Engineer: This site on the ATP-dependent RNA helicase HrpA, from Gammaproteobacteria, mixes greasy side chains with polar and charged ones, largely along helices. How does a 92-residue minibinder cover the former without stranding the latter away from water?

The target is: MNDITVEIAQKVEEILTFTHTLNQRLKGKMDFTMAFALSDIKSQLSGLVYQGFVQKSGYHRLPDLLRYLQAIDKRIDKLAQDVNRDRAAMLRVEQVQQTYQQLLVKLLKSKPIPDEVAEIRYMIEELRVSLFAQQLGTKYQVSDKRILNLIQQF

The starting binder is: EEEEPEEILEELFEEYGVDEEEAEKVYRGAVLVLVFLDVSADDDGDDDELLEEFFDDLEAVAEDFDDEDSEYLIRIIALRLLIFLLRRRRRR

Analyst: Mainly with its third and fourth helices. Every structure and binding outcome here is computed, and none is measured. Each trial alters the binder and is compared with the working design, the best so far.

Engineer: First, Leu51Ile with Leu86Asn. Leu51, in helix 3, packs against target Thr5, Ile8 and Tyr59; Leu86, in helix 4, against Thr5 and Val6. Keep or toss?

Analyst: Toss; predicted binding worsens greatly. No reliable bound arrangement emerges. Altered branching at 51 or polarity at 86 could spoil the packing, but the two cannot be separated.

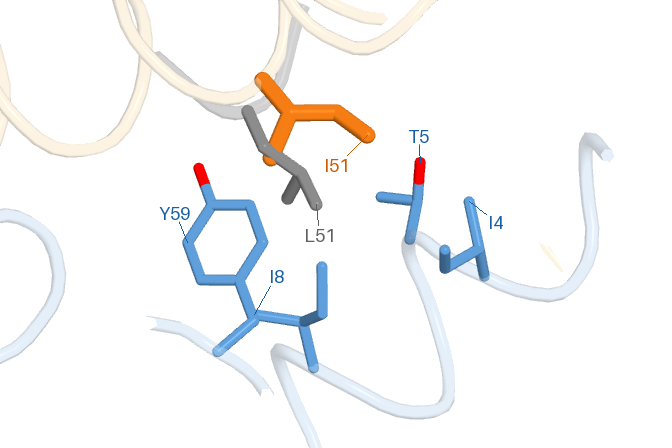
Leu51Ile near target Ile4, Thr5, Ile8 and Tyr59, with the old side chain gray, the new orange and target residues blue. Here and below, any dashes link polar atoms that lie close in one sampled model; the description keeps to bonds found in a majority of the models.

Engineer: Leu79, in helix 4, rests on target Ala9, Val12 and Glu13. How does Leu79Val compare with the working design?

Analyst: It falls short in predicted affinity. Valine keeps Ala9 and Glu13 but loses Val12, probably because it is too short.

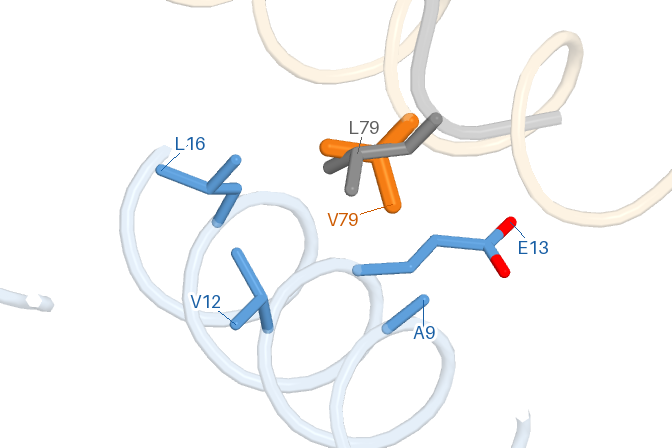
Leu79Val beside target Ala9, Val12, Glu13 and Leu16.

Engineer: Glu59, in helix 3, lies against target Gln51. Summarise the consequence of Glu59Asp.

Analyst: Greatly enhanced predicted binding, so this becomes the working design. Aspartate retains Gln51 and adds a hydrogen bond to the backbone of target Gly52. The shorter side chain likely places the same charge more precisely.

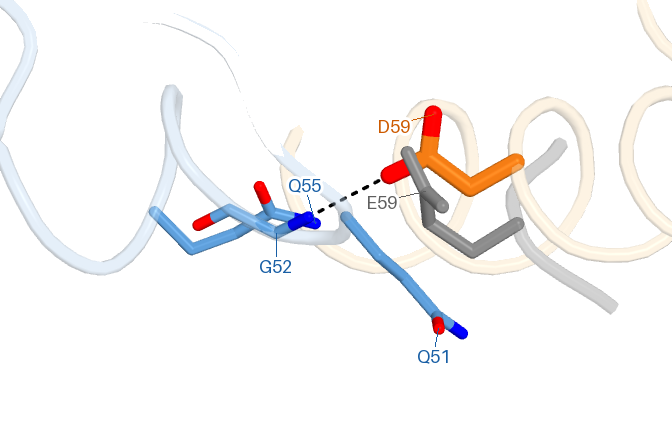
Glu59Asp with target Gln51, Gly52 and Gln55.

Engineer: In helix 4, Tyr72 covers target Leu16, Thr19 and His20, and Arg75 also meets Leu16. What does Tyr72Arg with Arg75Ile do to affinity?

Analyst: Lowers it sharply in the prediction, leaving no dependable docking. Both replacements change the binder's cover over target Leu16, a possible cause, though neither is tested alone.

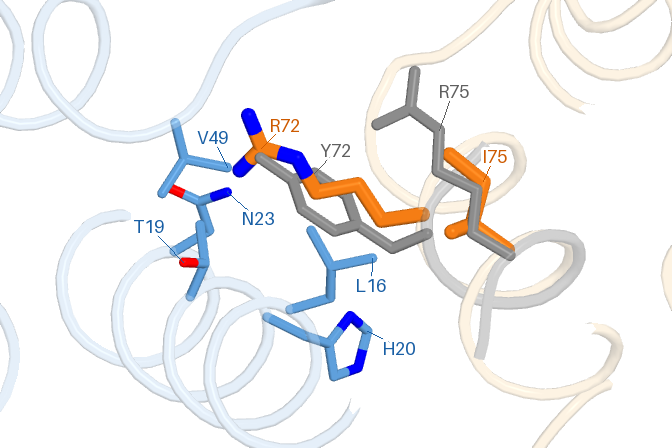
Tyr72Arg and Arg75Ile near target Leu16, Thr19 and His20.

Engineer: Phe36, in helix 2, touches target Met1 and Thr5; Glu52, in helix 3, touches Gln55; Ile76, in helix 4, touches Glu13, Leu16 and Thr17. Statement: Phe36Trp, Glu52Met and Ile76Phe together would impair recognition. True?

Analyst: True, predicted recognition is severely impaired. Met52 adds target Val54, but Trp36 loses Met1 and Phe76 keeps only Glu13. The larger rings may fit poorly, though the blame cannot be assigned.

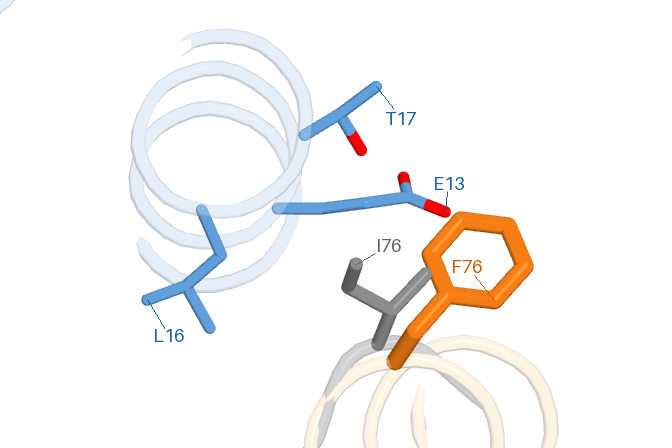
Ile76Phe beside target Glu13, Leu16 and Thr17.

Engineer: Glu63, in helix 3, hydrogen-bonds to target Gln51, while Glu68, in helix 4, grazes Asn23. Gain, loss or no change from Glu63Ala with Glu68Pro?

Analyst: A predicted gain, and both carry forward. Ala63 only brushes Gln51 and Pro68 has no lasting contact, while binder Asp59 gains a hydrogen bond to target Gln55. The contacts explain little; shedding two charges from an acidic binder might help.

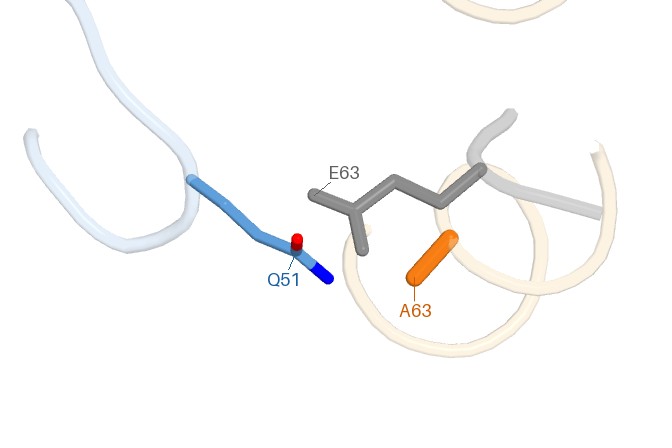
Glu63Ala next to target Gln51.

Engineer: Next are Asp19Thr, Asp48Val and Glu52Met. Asp19 is in a loop without persistent target contact. In helix 3, Asp48 skims target Tyr59, and Glu52 makes a backbone hydrogen bond with it. Keep or toss?

Analyst: Keep all three; predicted binding improves. Thr19 remains uninvolved. Val48 packs against target Ile4, Ile8 and Tyr59, while Met52 lies on Val54 and Gln55, with a backbone hydrogen bond to the latter. Nonpolar side chains plausibly suit this greasy patch better than acids. Credit is shared, and Glu52Met also appeared in a losing combination.

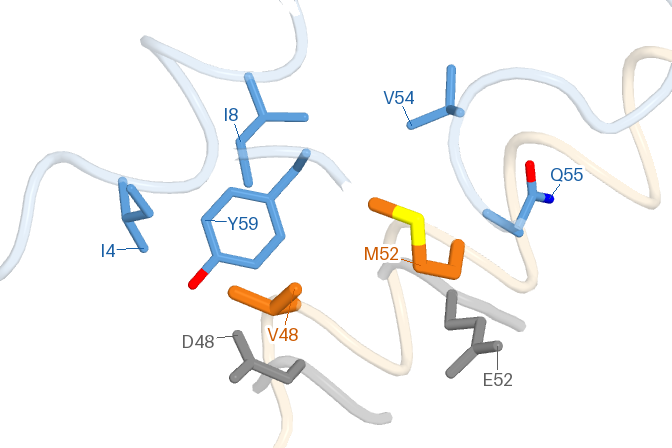
Glu52Met and Asp48Val with target Ile4, Ile8, Val54, Gln55 and Tyr59.

Engineer: Arg80, in helix 4, leans on target Glu13. How does Arg80Phe compare?

Analyst: It falls far short in modelled affinity. The ring still touches Glu13, but binder Met52 and Asp56 lose their hydrogen bonds to target Gln55. Glu13 probably prefers a positive neighbour; the pair formed a salt bridge in the starting design.

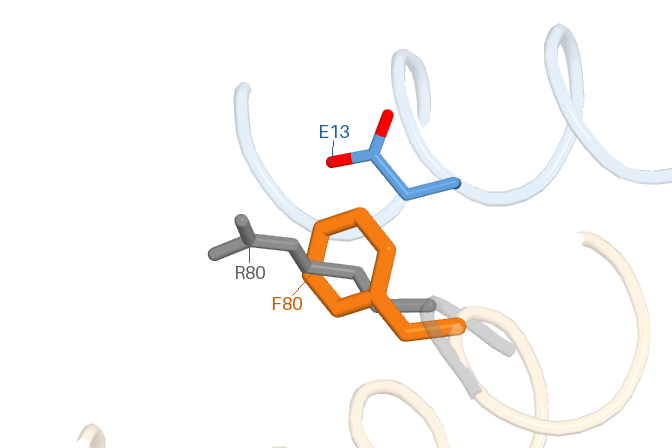
Arg80Phe against target Glu13.

Engineer: Tyr72 now spans target Leu16, Thr19, His20 and Val49. Summarise the consequence of Tyr72Val.

Analyst: Essentially unaltered predicted binding, so tyrosine stays. Valine touches only Leu16, while binder Asp69 trades its salt bridge with target Lys27 for hydrogen bonds to His20 and Asn23. That may compensate, or covering Leu16 may be enough.

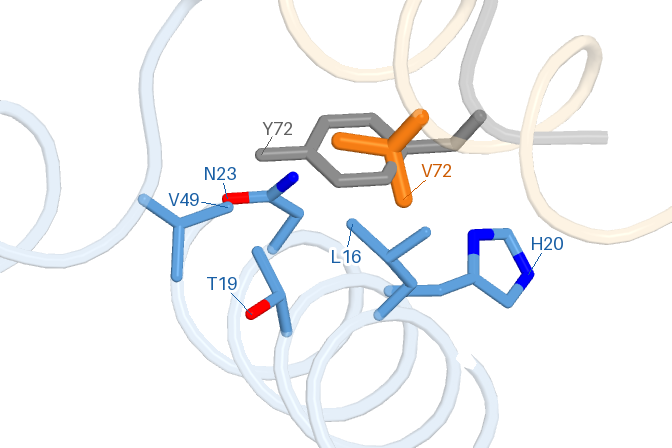
Tyr72Val among target Leu16, Thr19, His20, Asn23 and Val49.

Engineer: Leu51 contacts target Thr5 and Ile8, Asp59 holds Gln51 and the Gly52 backbone, and Leu79 contacts Val12 and Glu13. What do Leu51Glu, Asp59Asn and Leu79Asp together do to affinity?

Analyst: They lower predicted affinity steeply, with no trustworthy complex. Two acids replace packing leucines, one beside the negative target Glu13, so burial and repulsion of charge are likely costs. The effect of Asn59 remains unknown.

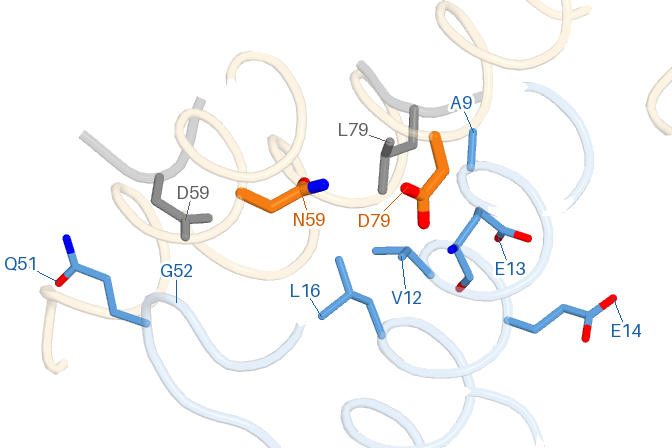
Leu79Asp and Asp59Asn, laid onto the earlier design's pose, near target Val12, Glu13, Gln51 and Gly52.

Engineer: Phe55, in helix 3, sits on target Ile8, Val12 and Val54. Statement: Phe55Ile would impair recognition. True?

Analyst: Not true; predicted recognition stays about steady, and phenylalanine remains. Isoleucine keeps only Val54, and binder Asp59 loses its hold on target Gln51 and Gly52. The contacts do not explain this tolerance, though the position is still hydrophobic.

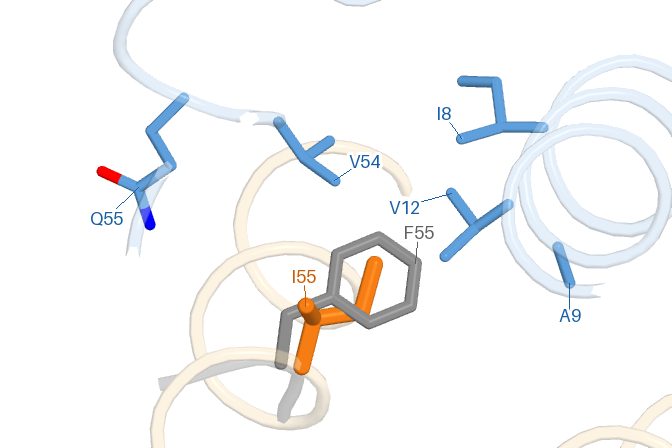
Phe55Ile near target Ile8, Val12 and Val54.

Engineer: Val48 meets target Ile4, Ile8 and Tyr59, and Asp59 meets Gln51 and Gly52. Asp69, in helix 4, touches His20, hydrogen-bonds to Gln24 and pairs with Lys27. Gain, loss or no change from Val48Ile, Asp59Phe and Asp69Asn?

Analyst: A large predicted loss. Ile48 misses Ile8, Phe59 lies on Val12 and Leu16 instead, and Asn69 scarcely reaches His20. Giving up both aspartates' polar bonds may outweigh the new packing, though no replacement is isolated.

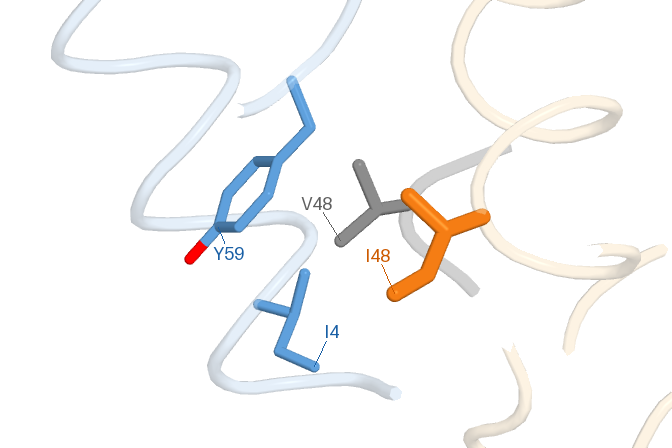
Val48Ile near target Ile4 and Tyr59, with the old binder laid onto the new pose.

Engineer: Now Asp69Ser, Tyr72Glu and Ile83Thr, all in helix 4. Asp69 engages target His20, Gln24 and Lys27; Tyr72 covers Leu16, Thr19, His20 and Val49; Ile83 rests on Ala9, Gln10 and Glu13. Keep or toss?

Analyst: Toss; predicted binding worsens. Ser69 makes no stable contact, Glu72 leaves Leu16 to hydrogen-bond with the His20 backbone and Asn23, and Thr83 keeps the same neighbours. The new bonds perhaps fail to repay the lost salt bridge and nonpolar cover.

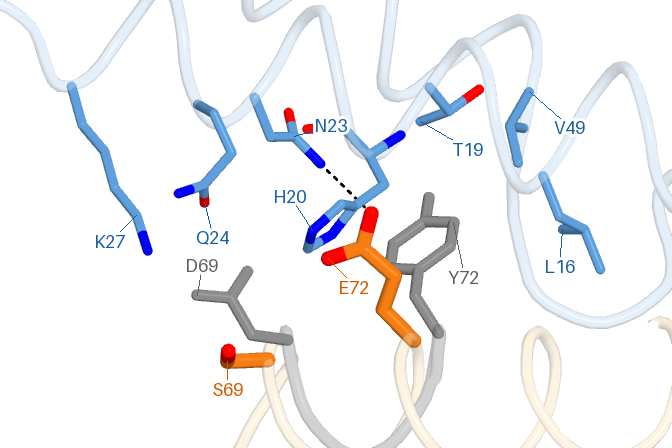
Tyr72Glu and Asp69Ser with target Leu16, His20, Asn23, Gln24 and Lys27.

Engineer: Back to Phe55, over target Ile8, Val12 and Val54. How does Phe55Asn compare?

Analyst: It falls short in computed affinity. Like isoleucine, asparagine keeps only Val54, but here the binder's hydrogen bonds to target Gln55 vanish. The contrast suggests that hydrophobic character matters more than the ring.

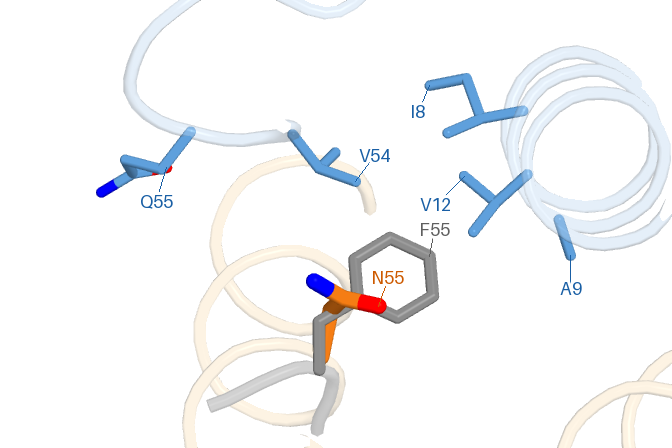
Phe55Asn near target Ile8, Val12, Val54 and Gln55.

Engineer: Val48 packs against target Ile4, Ile8 and Tyr59, and Ile76 against Leu16 and Thr17. Summarise the consequence of Val48Ser with Ile76Phe.

Analyst: Greatly reduced predicted binding. Ser48 retains only Tyr59, and Phe76 again touches only Glu13. Both withdraw from nonpolar target residues, so either could be responsible.

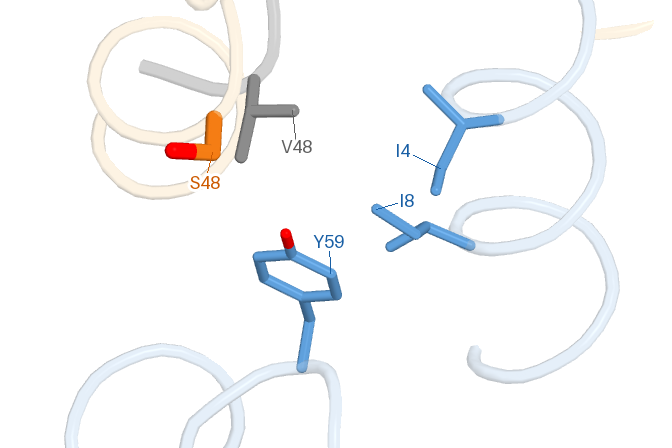
Val48Ser beside target Ile4, Ile8 and Tyr59.

Engineer: Phe55 covers target Ile8, Val12 and Val54, while Arg90, late in helix 4, grazes Asp3 and Val6. What does Phe55Arg with Arg90Tyr do to affinity?

Analyst: Lowers it heavily in the prediction, and no convincing placement is found. A charge on that greasy patch is the likelier cause, consistent with asparagine's result, but Tyr90 may contribute.

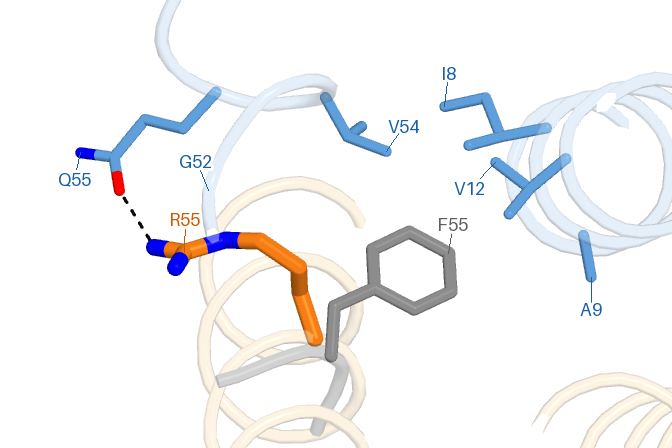
Phe55Arg near target Ile8, Val12 and Val54.

Engineer: Leu51 lies on target Thr5 and Ile8, and Tyr72 on Leu16, Thr19, His20 and Val49. Statement: Leu51Ala with Tyr72His would impair recognition. True?

Analyst: True, predicted recognition is strongly impaired. Ala51 hardly reaches Thr5, His72 keeps only Thr19, and the hydrogen bonds to target Gln55 disappear. Lost packing on Ile8 and Leu16 is a plausible cause, with the shares unresolved.

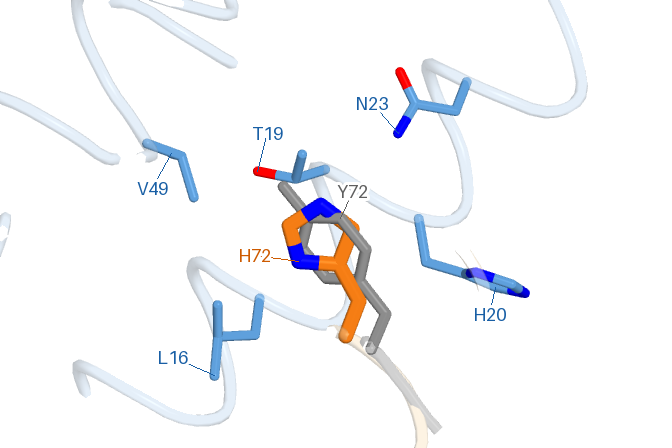
Tyr72His among target Leu16, Thr19, His20, Asn23 and Val49.

Engineer: Which design is best overall?

Analyst: The one carrying Asp19Thr, Asp48Val, Glu52Met, Glu59Asp, Glu63Ala and Glu68Pro. It is predicted to bind far better than the start, with a confidently modelled interface.

Its sequence is: EEEEPEEILEELFEEYGVTEEEAEKVYRGAVLVLVFLDVSADDDGDDVELLMEFFDDLDAVAADFDDPDSEYLIRIIALRLLIFLLRRRRRR

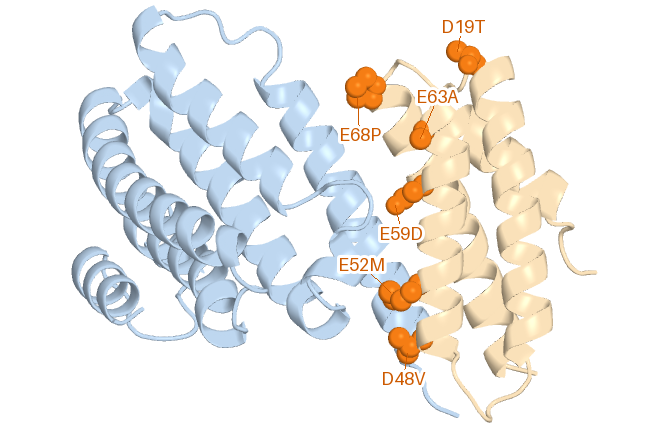
The final complex, target pale blue and binder pale orange, with side chains that differ from the start as orange spheres.

Engineer: So what does this target want from a binder?

Analyst: The predictions favor a nonpolar strip with well-placed polar partners. On binder helix 3, Val48, Leu51, Met52 and Phe55 cover target Ile4, Ile8, Val12, Val54 and Tyr59, with isoleucine tolerated at 55. Binder Asp59 reaches the target's Gly52 backbone, and Met52 and Asp56 make hydrogen bonds to target Gln55 that several weaker variants lose.

On helix 4, they favor leucine's reach at 79 toward target Val12, arginine at 80 beside Glu13, and nonpolar cover of Leu16 from Ile76 and from tyrosine or valine at 72. Binder Ile83 and Leu86 extend the packing, and Asp69 pairs with target Lys27, though none is tested alone.

The clearest things to avoid are asparagine at binder position 55, valine at 79 and phenylalanine at 80. On the evidence of combined replacements only, the predictions also disfavor charges within the nonpolar strip, small side chains at 48 or 51, and phenylalanine at 76.